# Mutating a minibinder against a Chloroflexota glutaredoxin domain

The target was a glutaredoxin domain-containing protein from Chloroflexota, and the sequence used may represent just one domain of it.

Target sequence: MPNTEQPPADGVAIVYTHPTCGYCVLLKEDLSKDQIEYREIDVSKEPEKWSEVERLSGGDKITPVMVTATGEVEIGYKGIGCNYG

Starting design, a minibinder of 90 residues: GSSSSSERKILRIQVRAARFLVKLKERMDENPDDEEAFEKVKEERDEIKEFLRRQAEENKDDPEIRKMVEEKLNQVDMMMEIKFKKRKGG

Backbone model:
């Protein structure tokens, strides 16, 4: 099975971000341009959420990580992200 | 300058470097075996390195910018090394 997850309960994509990561800015720009609704979780403000990022990414403290409205897990922005750990 | 001004400048440089690195990766993925594409990838690598070095020079009094530039230069080199080790075979 490719990287999939149970879809978010409200059908809104979830994006895990860090304020020092340029790829997070680029991802959010693309989502806004495409008018895709998402909920942002800033892991610098909610450090306990790193455990969820690690679970989704297969063990890496990496941002961005997105769970799409349909449950697809996307690690990084076009395959590139910032590693914190 | 204020620390808030320096933080905004650092993020702006990081975003621009991220755009260059994404473009570089897309070029590498599109044409993995083409010699002409390989030369274009090297040109794009040189462009981002020049941009990064210019940022360090223009901001030589800011040790956080100099450190971030060095980290990004290493990231560029690592990306090139990983991708083109397979192509060169040695």
């Amino acid at each position: 099975m490719p990287n999939t997850e149970q879809p978010p309960a409200d059908g809104v994509a979830i994006v895990y971000t860090h304020p020092t990561c340029g790829y997070c800015v680029l991802l959010k720009e693309d989502l806004s341009k495409d008018q895709i609704e998402y909920r942002e979780i800033d892991v610098s403000k909610e450090p306990e959420k790193w455990s969820e990022v690690e679970r989704l990414s297969g063990g890496d403290k990496i941002t961005p990580v997105m769970v799409t409205a349909t449950g697809e897990v996307e690690i990084g922005y076009k395959g590139i992200g910032c590693n914190y750990g | 300058g204020s620390s808030s001004s320096s933080e905004r400048k650092i993020l702006r440089i990081q975003v621009r470097a991220a755009r260059f690195l994404v473009k570089l990766k897309e070029r590498m993925d599109e044409n993995p075996d083409d010699e002409e594409a390989f030369e274009k990838v090297k040109e794009e690598r040189d462009e981002i390195k020049e941009f990064l070095r210019r940022q360090a020079e223009e901001n030589k009094d800011d040790p956080e910018i100099r450190k971030m530039v060095e980290e990004k230069l290493n990231q560029v080199d690592m990306m090139m090394e990983i991708k083109f080790k397979k192509r060169k075979g040695g």

The site on the target combined a helical face (G22, Y23, V25, L26 and E29) with loop residues on either side: P19, T20 and C21 just before the helix, and a stretch from Y77 to C82. The starting binder laid its first helix across this surface.

Every structure and binding outcome described here came from a computational prediction, and none was measured. A script chose the mutations, and each candidate was built on the running best and compared with it. All mutations were in the binder.

Candidate 1. K25→P was predicted to be deleterious. In the starting design, K25 on the binder's first helix rested against the target loop at G79 and I80. With proline there, the model found no reliable placement for the binder. Proline lacks lysine's long reach and the backbone NH that a helix needs for hydrogen bonding, so it probably disturbed both the contact and the helix carrying it.

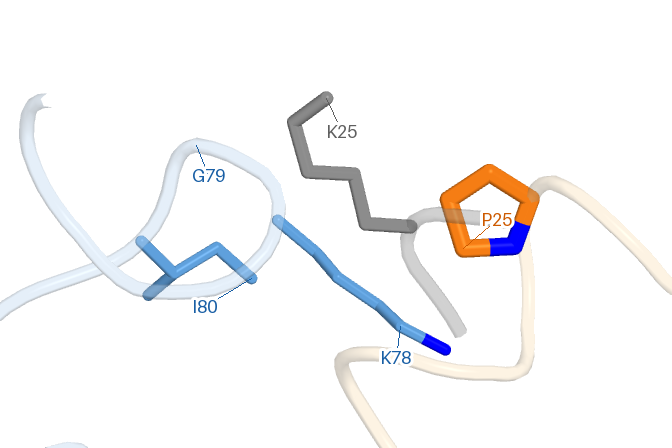
K25→P is shown near target K78, G79 and I80, with the old side chain in gray, the new one in orange and target residues in blue. Each close-up shows one of several predicted models, with close polar atoms joined by dashes; a bond that most other predictions lack is treated as absent in the text.

Candidate 2. With L11→Y/E26→D, both in the first helix, computed binding went down. Binder L11 had only grazed target P19 and V25, whereas the tyrosine settled against V25, and binder A18 picked up a contact with target L26. However, binder E26 had formed a salt bridge with target K78, and the aspartate held no lasting contact. Aspartate keeps the charge but is one carbon shorter, so lost reach is a plausible cause, although the pair did not separate this from the tyrosine's effect.

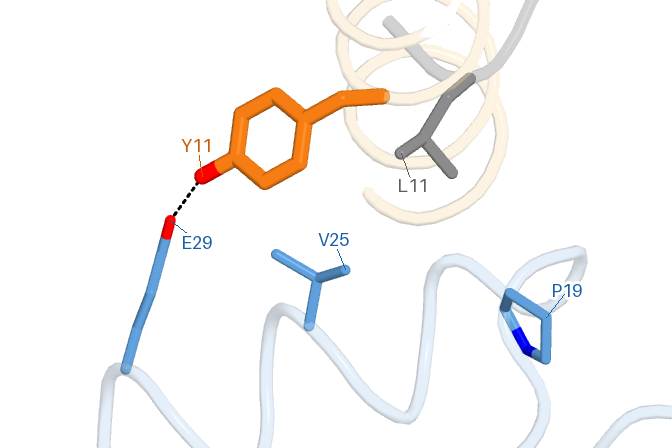
L11→Y is shown with target P19, V25 and E29.

Candidate 3. The A18→Q variant was predicted to bind worse. Binder A18 sat against G22 and Y23 at the start of the target helix. Glutamine kept those contacts and added hydrogen bonds to the backbone of the same residues, while binder V15 also came against target G22. These gains do not explain the decline. One possibility is that the exposed glycine lets the helices approach so closely that a long polar side chain fits only at a cost.

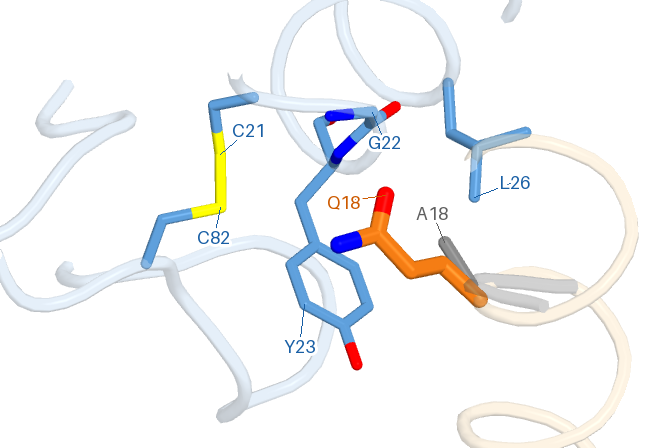
A18→Q is shown with target C21, G22, Y23, L26 and C82.

Candidate 4. G89→A was predicted to be neutral. This position lay in the binder's C-terminal loop, where neither glycine nor alanine kept any contact with the target. An extra methyl group there presumably had nothing to act on, and the starting design remained the running best.

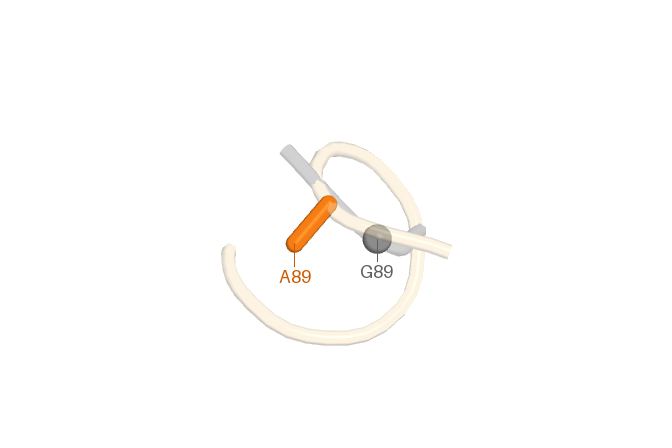
G89→A is shown with no target residue close enough to draw.

Candidate 5. Q14→Y/A18→S was expected to hurt badly. Binder Q14 had brushed target T20 and G22, and A18, one helical turn along, had lain against target G22 and Y23. The variant had no dependable bound arrangement. The large ring may have crowded the start of the target helix, or the serine hydroxyl may have been buried without a partner, but the two effects could not be told apart.

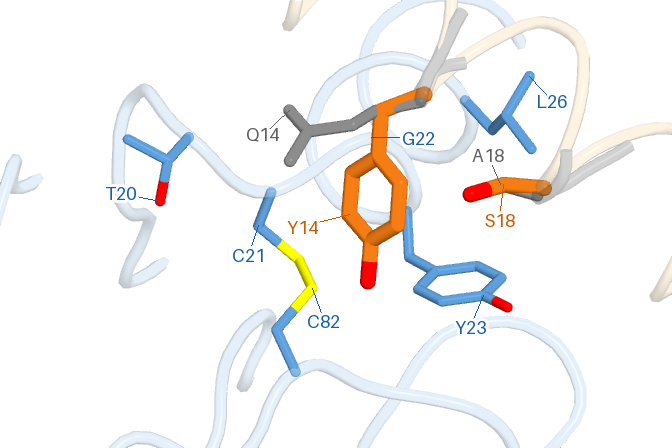
Q14→Y/A18→S is shown with target T20, C21, G22, Y23, L26 and C82.

Candidate 6. By the model, V22→A made the design less likely to bind. Binder V22, in the first helix, bridged target Y23, Y77 and K78, and alanine retained only the contact with Y77. Valine's branched hydrocarbon suits a space bordered by aromatic rings and a lysine's aliphatic stem, and trimming it probably left that space underfilled.

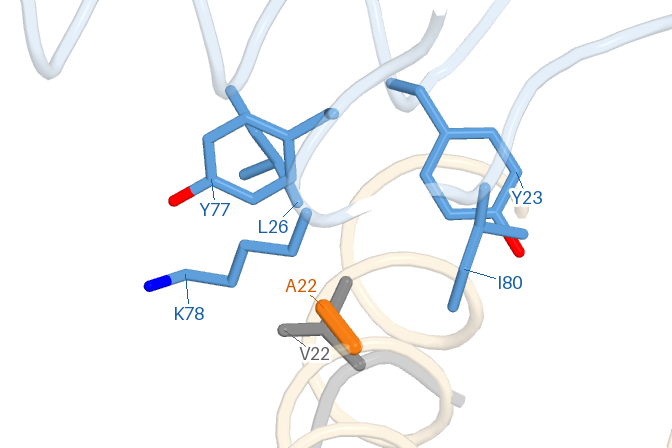
V22→A is shown with target Y23, L26, Y77, K78 and I80.

Candidate 7. E26→P was predicted to be deleterious. The mutation removed the carboxylate that paired with target K78, and the model could no longer position the binder with any assurance. Both aspartate and proline at this position had now accompanied a decline, consistent with a useful salt bridge, though proline may also have distorted the helix.

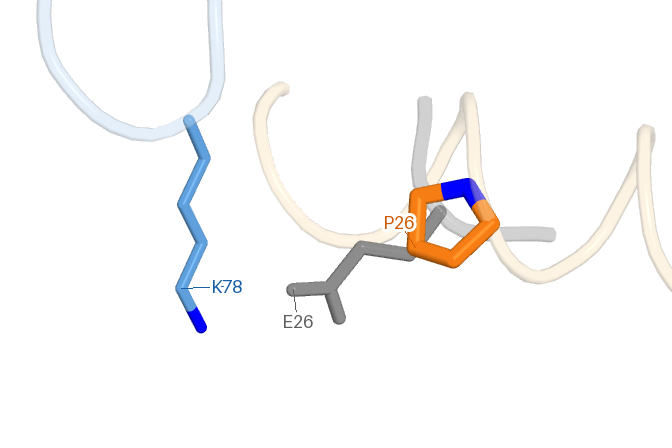
E26→P is shown with target K78.

Candidate 8. Computed binding fell sharply with K25→Q/E26→W. These neighboring binder residues had held the target loop, K25 against G79 and I80 and E26 through its salt bridge to K78. No convincing complex emerged for the variant. Glutamine and tryptophan both tolerate helices far better than proline, which suggests that the side chains in this patch mattered in their own right, without showing which mattered more.

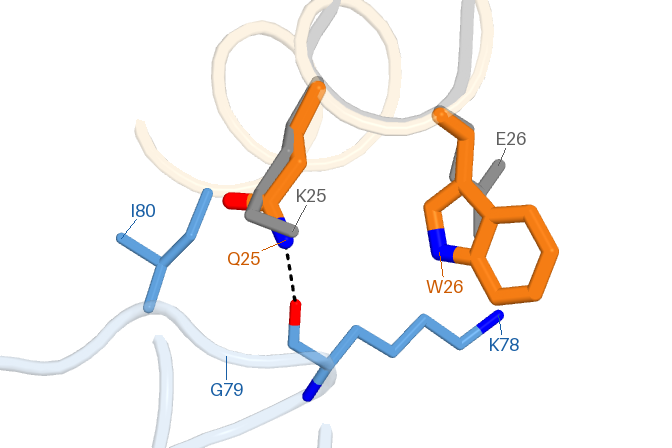
K25→Q/E26→W is shown with target K78, G79 and I80.

Candidate 9. Q14→E/R19→Y left computed binding about the same. Binder R19 had rested on target L26 and formed a salt bridge with target E29, while the tyrosine only skimmed L26. Glutamate at position 14 made light contacts much as glutamine had, extending them from target T20 and G22 to C21 and C82, and binder L11 came against target T20. Either the salt bridge contributed little or the glutamate offset its loss. Neither mutation was carried forward.

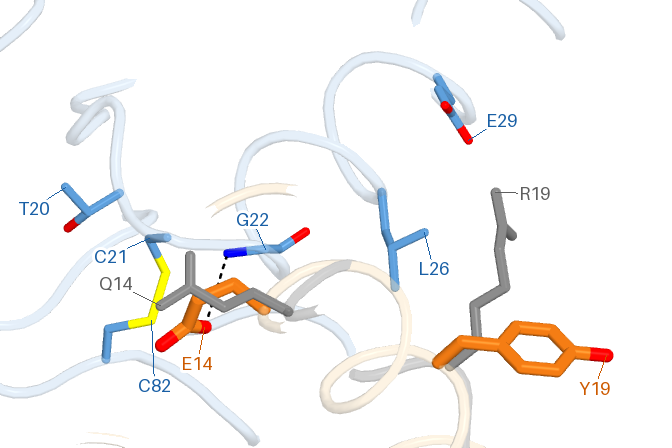
Q14→E/R19→Y is shown with target T20, C21, G22, L26, E29 and C82.

Candidate 10. The V15→F/Q75→L variant was predicted to bind much worse. Binder V15 had fitted against target V25, and Q75, on the binder's third helix, had lain at the fringe of target Y23, I80 and G81. The model did not settle on a bound position. Phenylalanine may have been too large for the gap between the helices, but the loss of the polar glutamine could also have contributed.

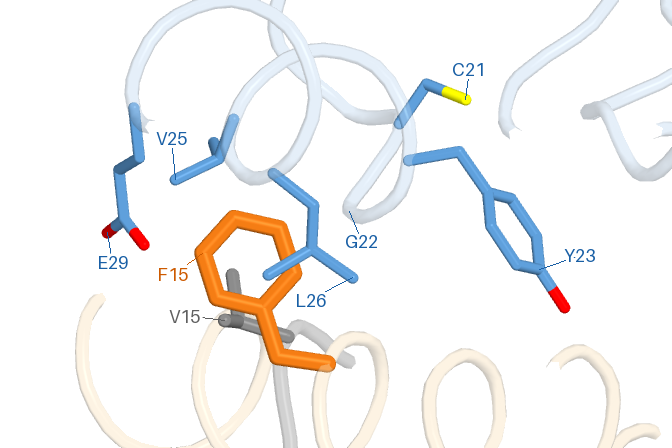
V15→F is shown with target C21, G22, Y23, V25, L26 and E29, with the variant laid onto the earlier design's pose.

Candidate 11. V22→G was predicted to be strongly deleterious. It stripped away the side chain that had touched target Y23, Y77 and K78, and no trustworthy complex remained. The order of valine, then alanine, then glycine suggested that this position needed nonpolar volume. Glycine's flexibility may have weakened the helix as well.

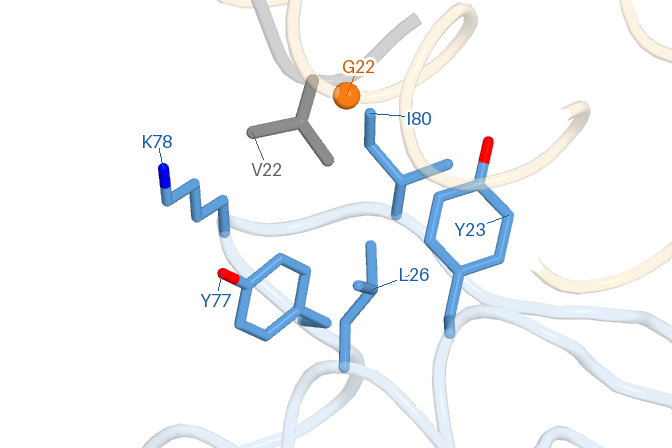
Binder V22→G is shown with target Y23, L26, Y77, K78 and I80.

Candidate 12. Q14→H was predicted to be beneficial. Where glutamine had only brushed target T20 and G22, histidine lay against G22 and Y23 and hydrogen-bonded to the G22 backbone. Binder L11 also gained contact with target T20, and binder V15 with target G22. The first turn of a helix exposes backbone NH groups that lack partners within the helix, and a compact ring able to accept a hydrogen bond probably suited that spot. This candidate became the running best.

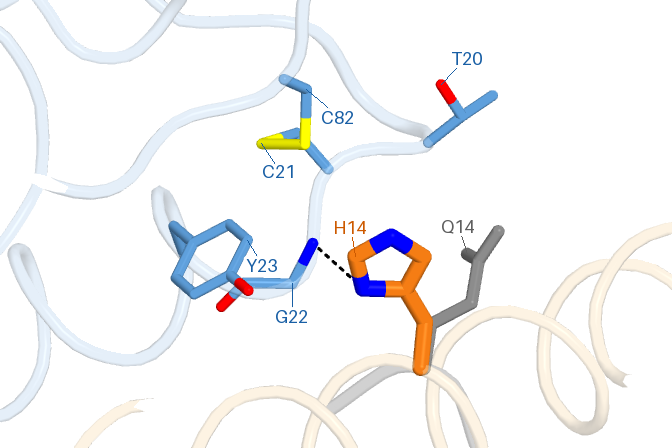
Q14→H is shown with target T20, C21, G22, Y23 and C82.

Candidate 13. Adding L11→Y/V15→I made the design far less likely to bind, by the model. In the running best, binder L11 rested on target T20 and V25, and binder V15 on target G22 and V25. After both were enlarged, the binder's placement became uncertain. Crowding around target V25 is a reasonable inference. Tyrosine at position 11 had still allowed a defined complex in candidate 2, but the background differed, so isoleucine could not be singled out.

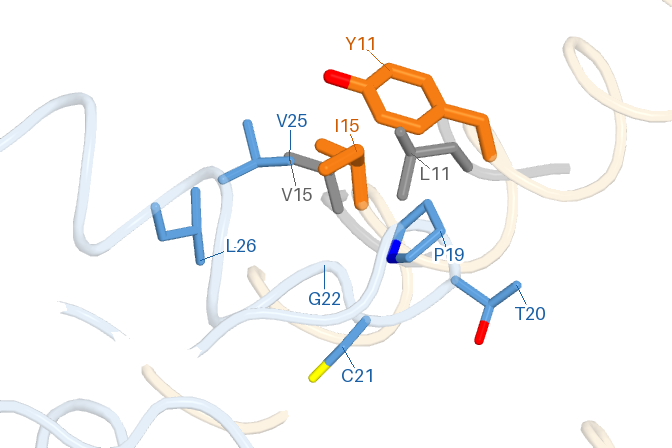
L11→Y/V15→I is shown with target P19, T20, C21, G22, V25 and L26.

Candidate 14. H14→Y/V15→H was expected to hurt severely. It replaced the histidine that bonded to the target G22 backbone and lay against Y23, together with the valine that touched target G22 and V25. The model offered no credible docking. Tyrosine probably could not reproduce the histidine's bonding geometry, and a polar ring at position 15 would be a poor match for the target's valine. Either could have caused the drop.

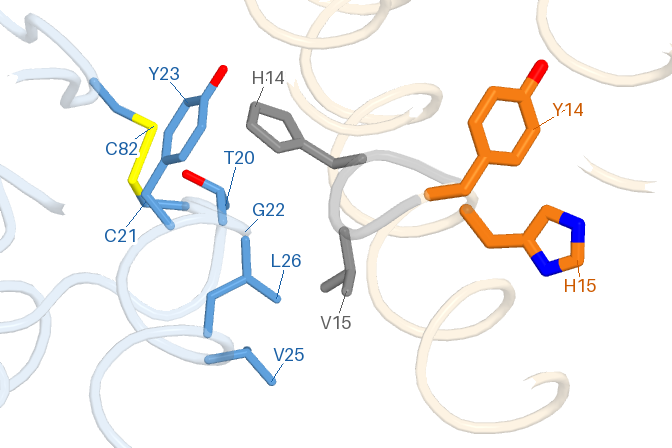
H14→Y/V15→H is shown with target T20, C21, G22, Y23, V25, L26 and C82.

Candidate 15. Computed binding went up with L21→I/K72→R. The mutated positions stayed peripheral: binder residue 21, in the first helix, still grazed target Y23 and I80, and residue 72, in the third, still grazed Y23. Elsewhere, binder H14 gained a hydrogen bond to the target T20 backbone, Q75 moved against target Y23 and hydrogen-bonded to it, and binder V22 lost touch with target K78. The benefit may have come indirectly from a shift in how the helices sat, and neither mutation could be credited alone. Both joined H14 in the new running best.

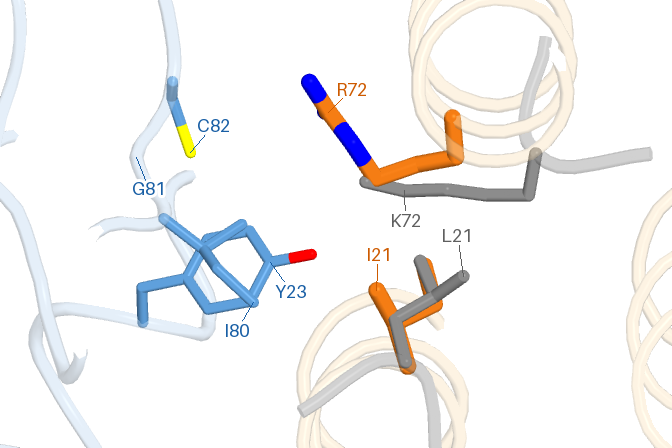
L21→I/K72→R is shown with target Y23, I80, G81 and C82.

Candidate 16. The L11→F/V22→L variant was predicted to bind worse. Binder L11 had touched target T20, C21 and V25, but phenylalanine kept only V25. Leucine at binder position 22 retained target Y77 and reached K78 while losing Y23. Binder H14 gave up its contacts with target C21 and G22, including the G22 backbone hydrogen bond, and leaned on T20 instead, while Q75 gained contact with target I80. The larger side chains may together have nudged the first helix out of its seat.

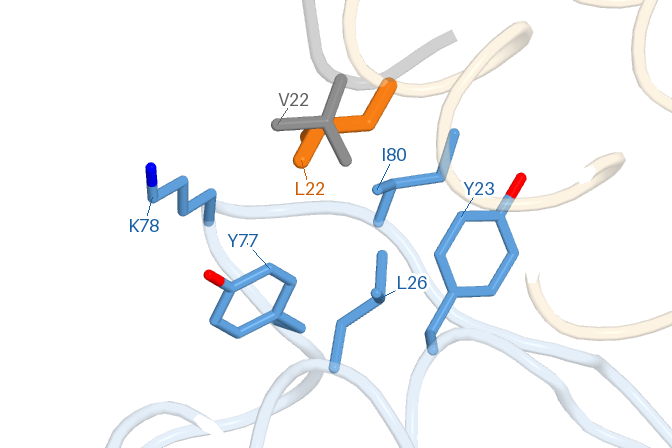
V22→L is shown with target Y23, L26, Y77, K78 and I80.

Candidate 17. H14→E was predicted to be beneficial. Like histidine, glutamate lay against target C21 and G22 and hydrogen-bonded to the G22 backbone, but it lacked the bond to T20, so the contacts alone do not explain the gain. A negative charge is often favorable at a helix's N-terminal end, which may be the reason. This would also fit glutamate having offset a lost salt bridge in candidate 9, though that background was different. The mutation was kept.

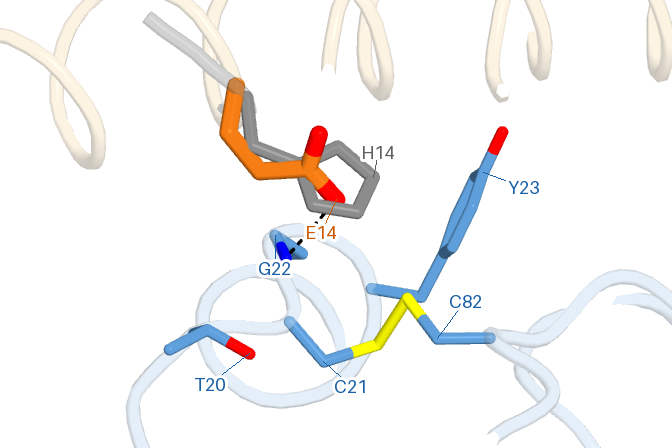
H14→E is shown with target T20, C21, G22, Y23 and C82.

The best design overall was candidate 17, which carried Q14→E/L21→I/K72→R relative to the start. It was predicted to bind far better than the starting design, and the model was confident of its interface.

Final design: GSSSSSERKILRIEVRAARFIVKLKERMDENPDDEEAFEKVKEERDEIKEFLRRQAEENKDDPEIRKMVEERLNQVDMMMEIKFKKRKGG

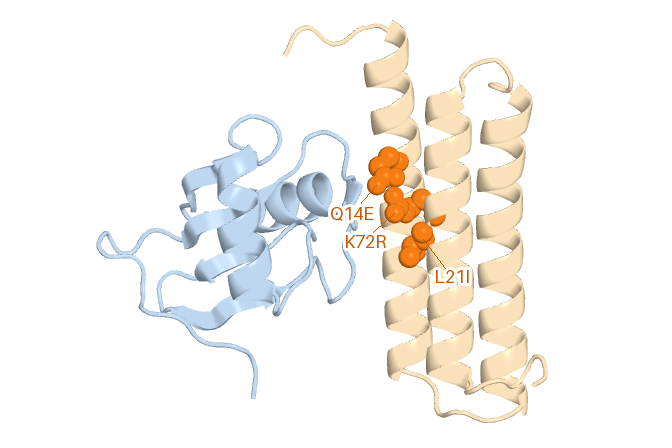
The whole final complex is shown with the target in pale blue, the binder in pale orange and the side chains that differ from the start as orange spheres.

For this target, the predictions favored a closely fitted first helix with a hydrogen-bond acceptor at binder position 14, facing the backbone of target G22. Glutamate did best there, followed by histidine. Around it, they favored modest nonpolar side chains: binder L11 against target T20 and V25, V15 against V25, A18 against G22 and Y23, and V22 against Y23 and Y77.

At the edges, the favored design kept binder K25 against target I80 and a full-length glutamate at position 26 paired with target K78. Binder R19 lay on target L26 and paired with E29, although the need for that salt bridge remained unclear. From the third helix, Q75 hydrogen-bonded to target Y23 and the G81 backbone, in a design that also carried I21 and R72.

The predictions argued against proline at binder positions 25 and 26, against shrinking V22 and against glutamine in place of A18. Candidates with larger side chains at 11, 15 or 22, or with tyrosine at 14, also fared worse, but each carried a second mutation, so those warnings are less certain.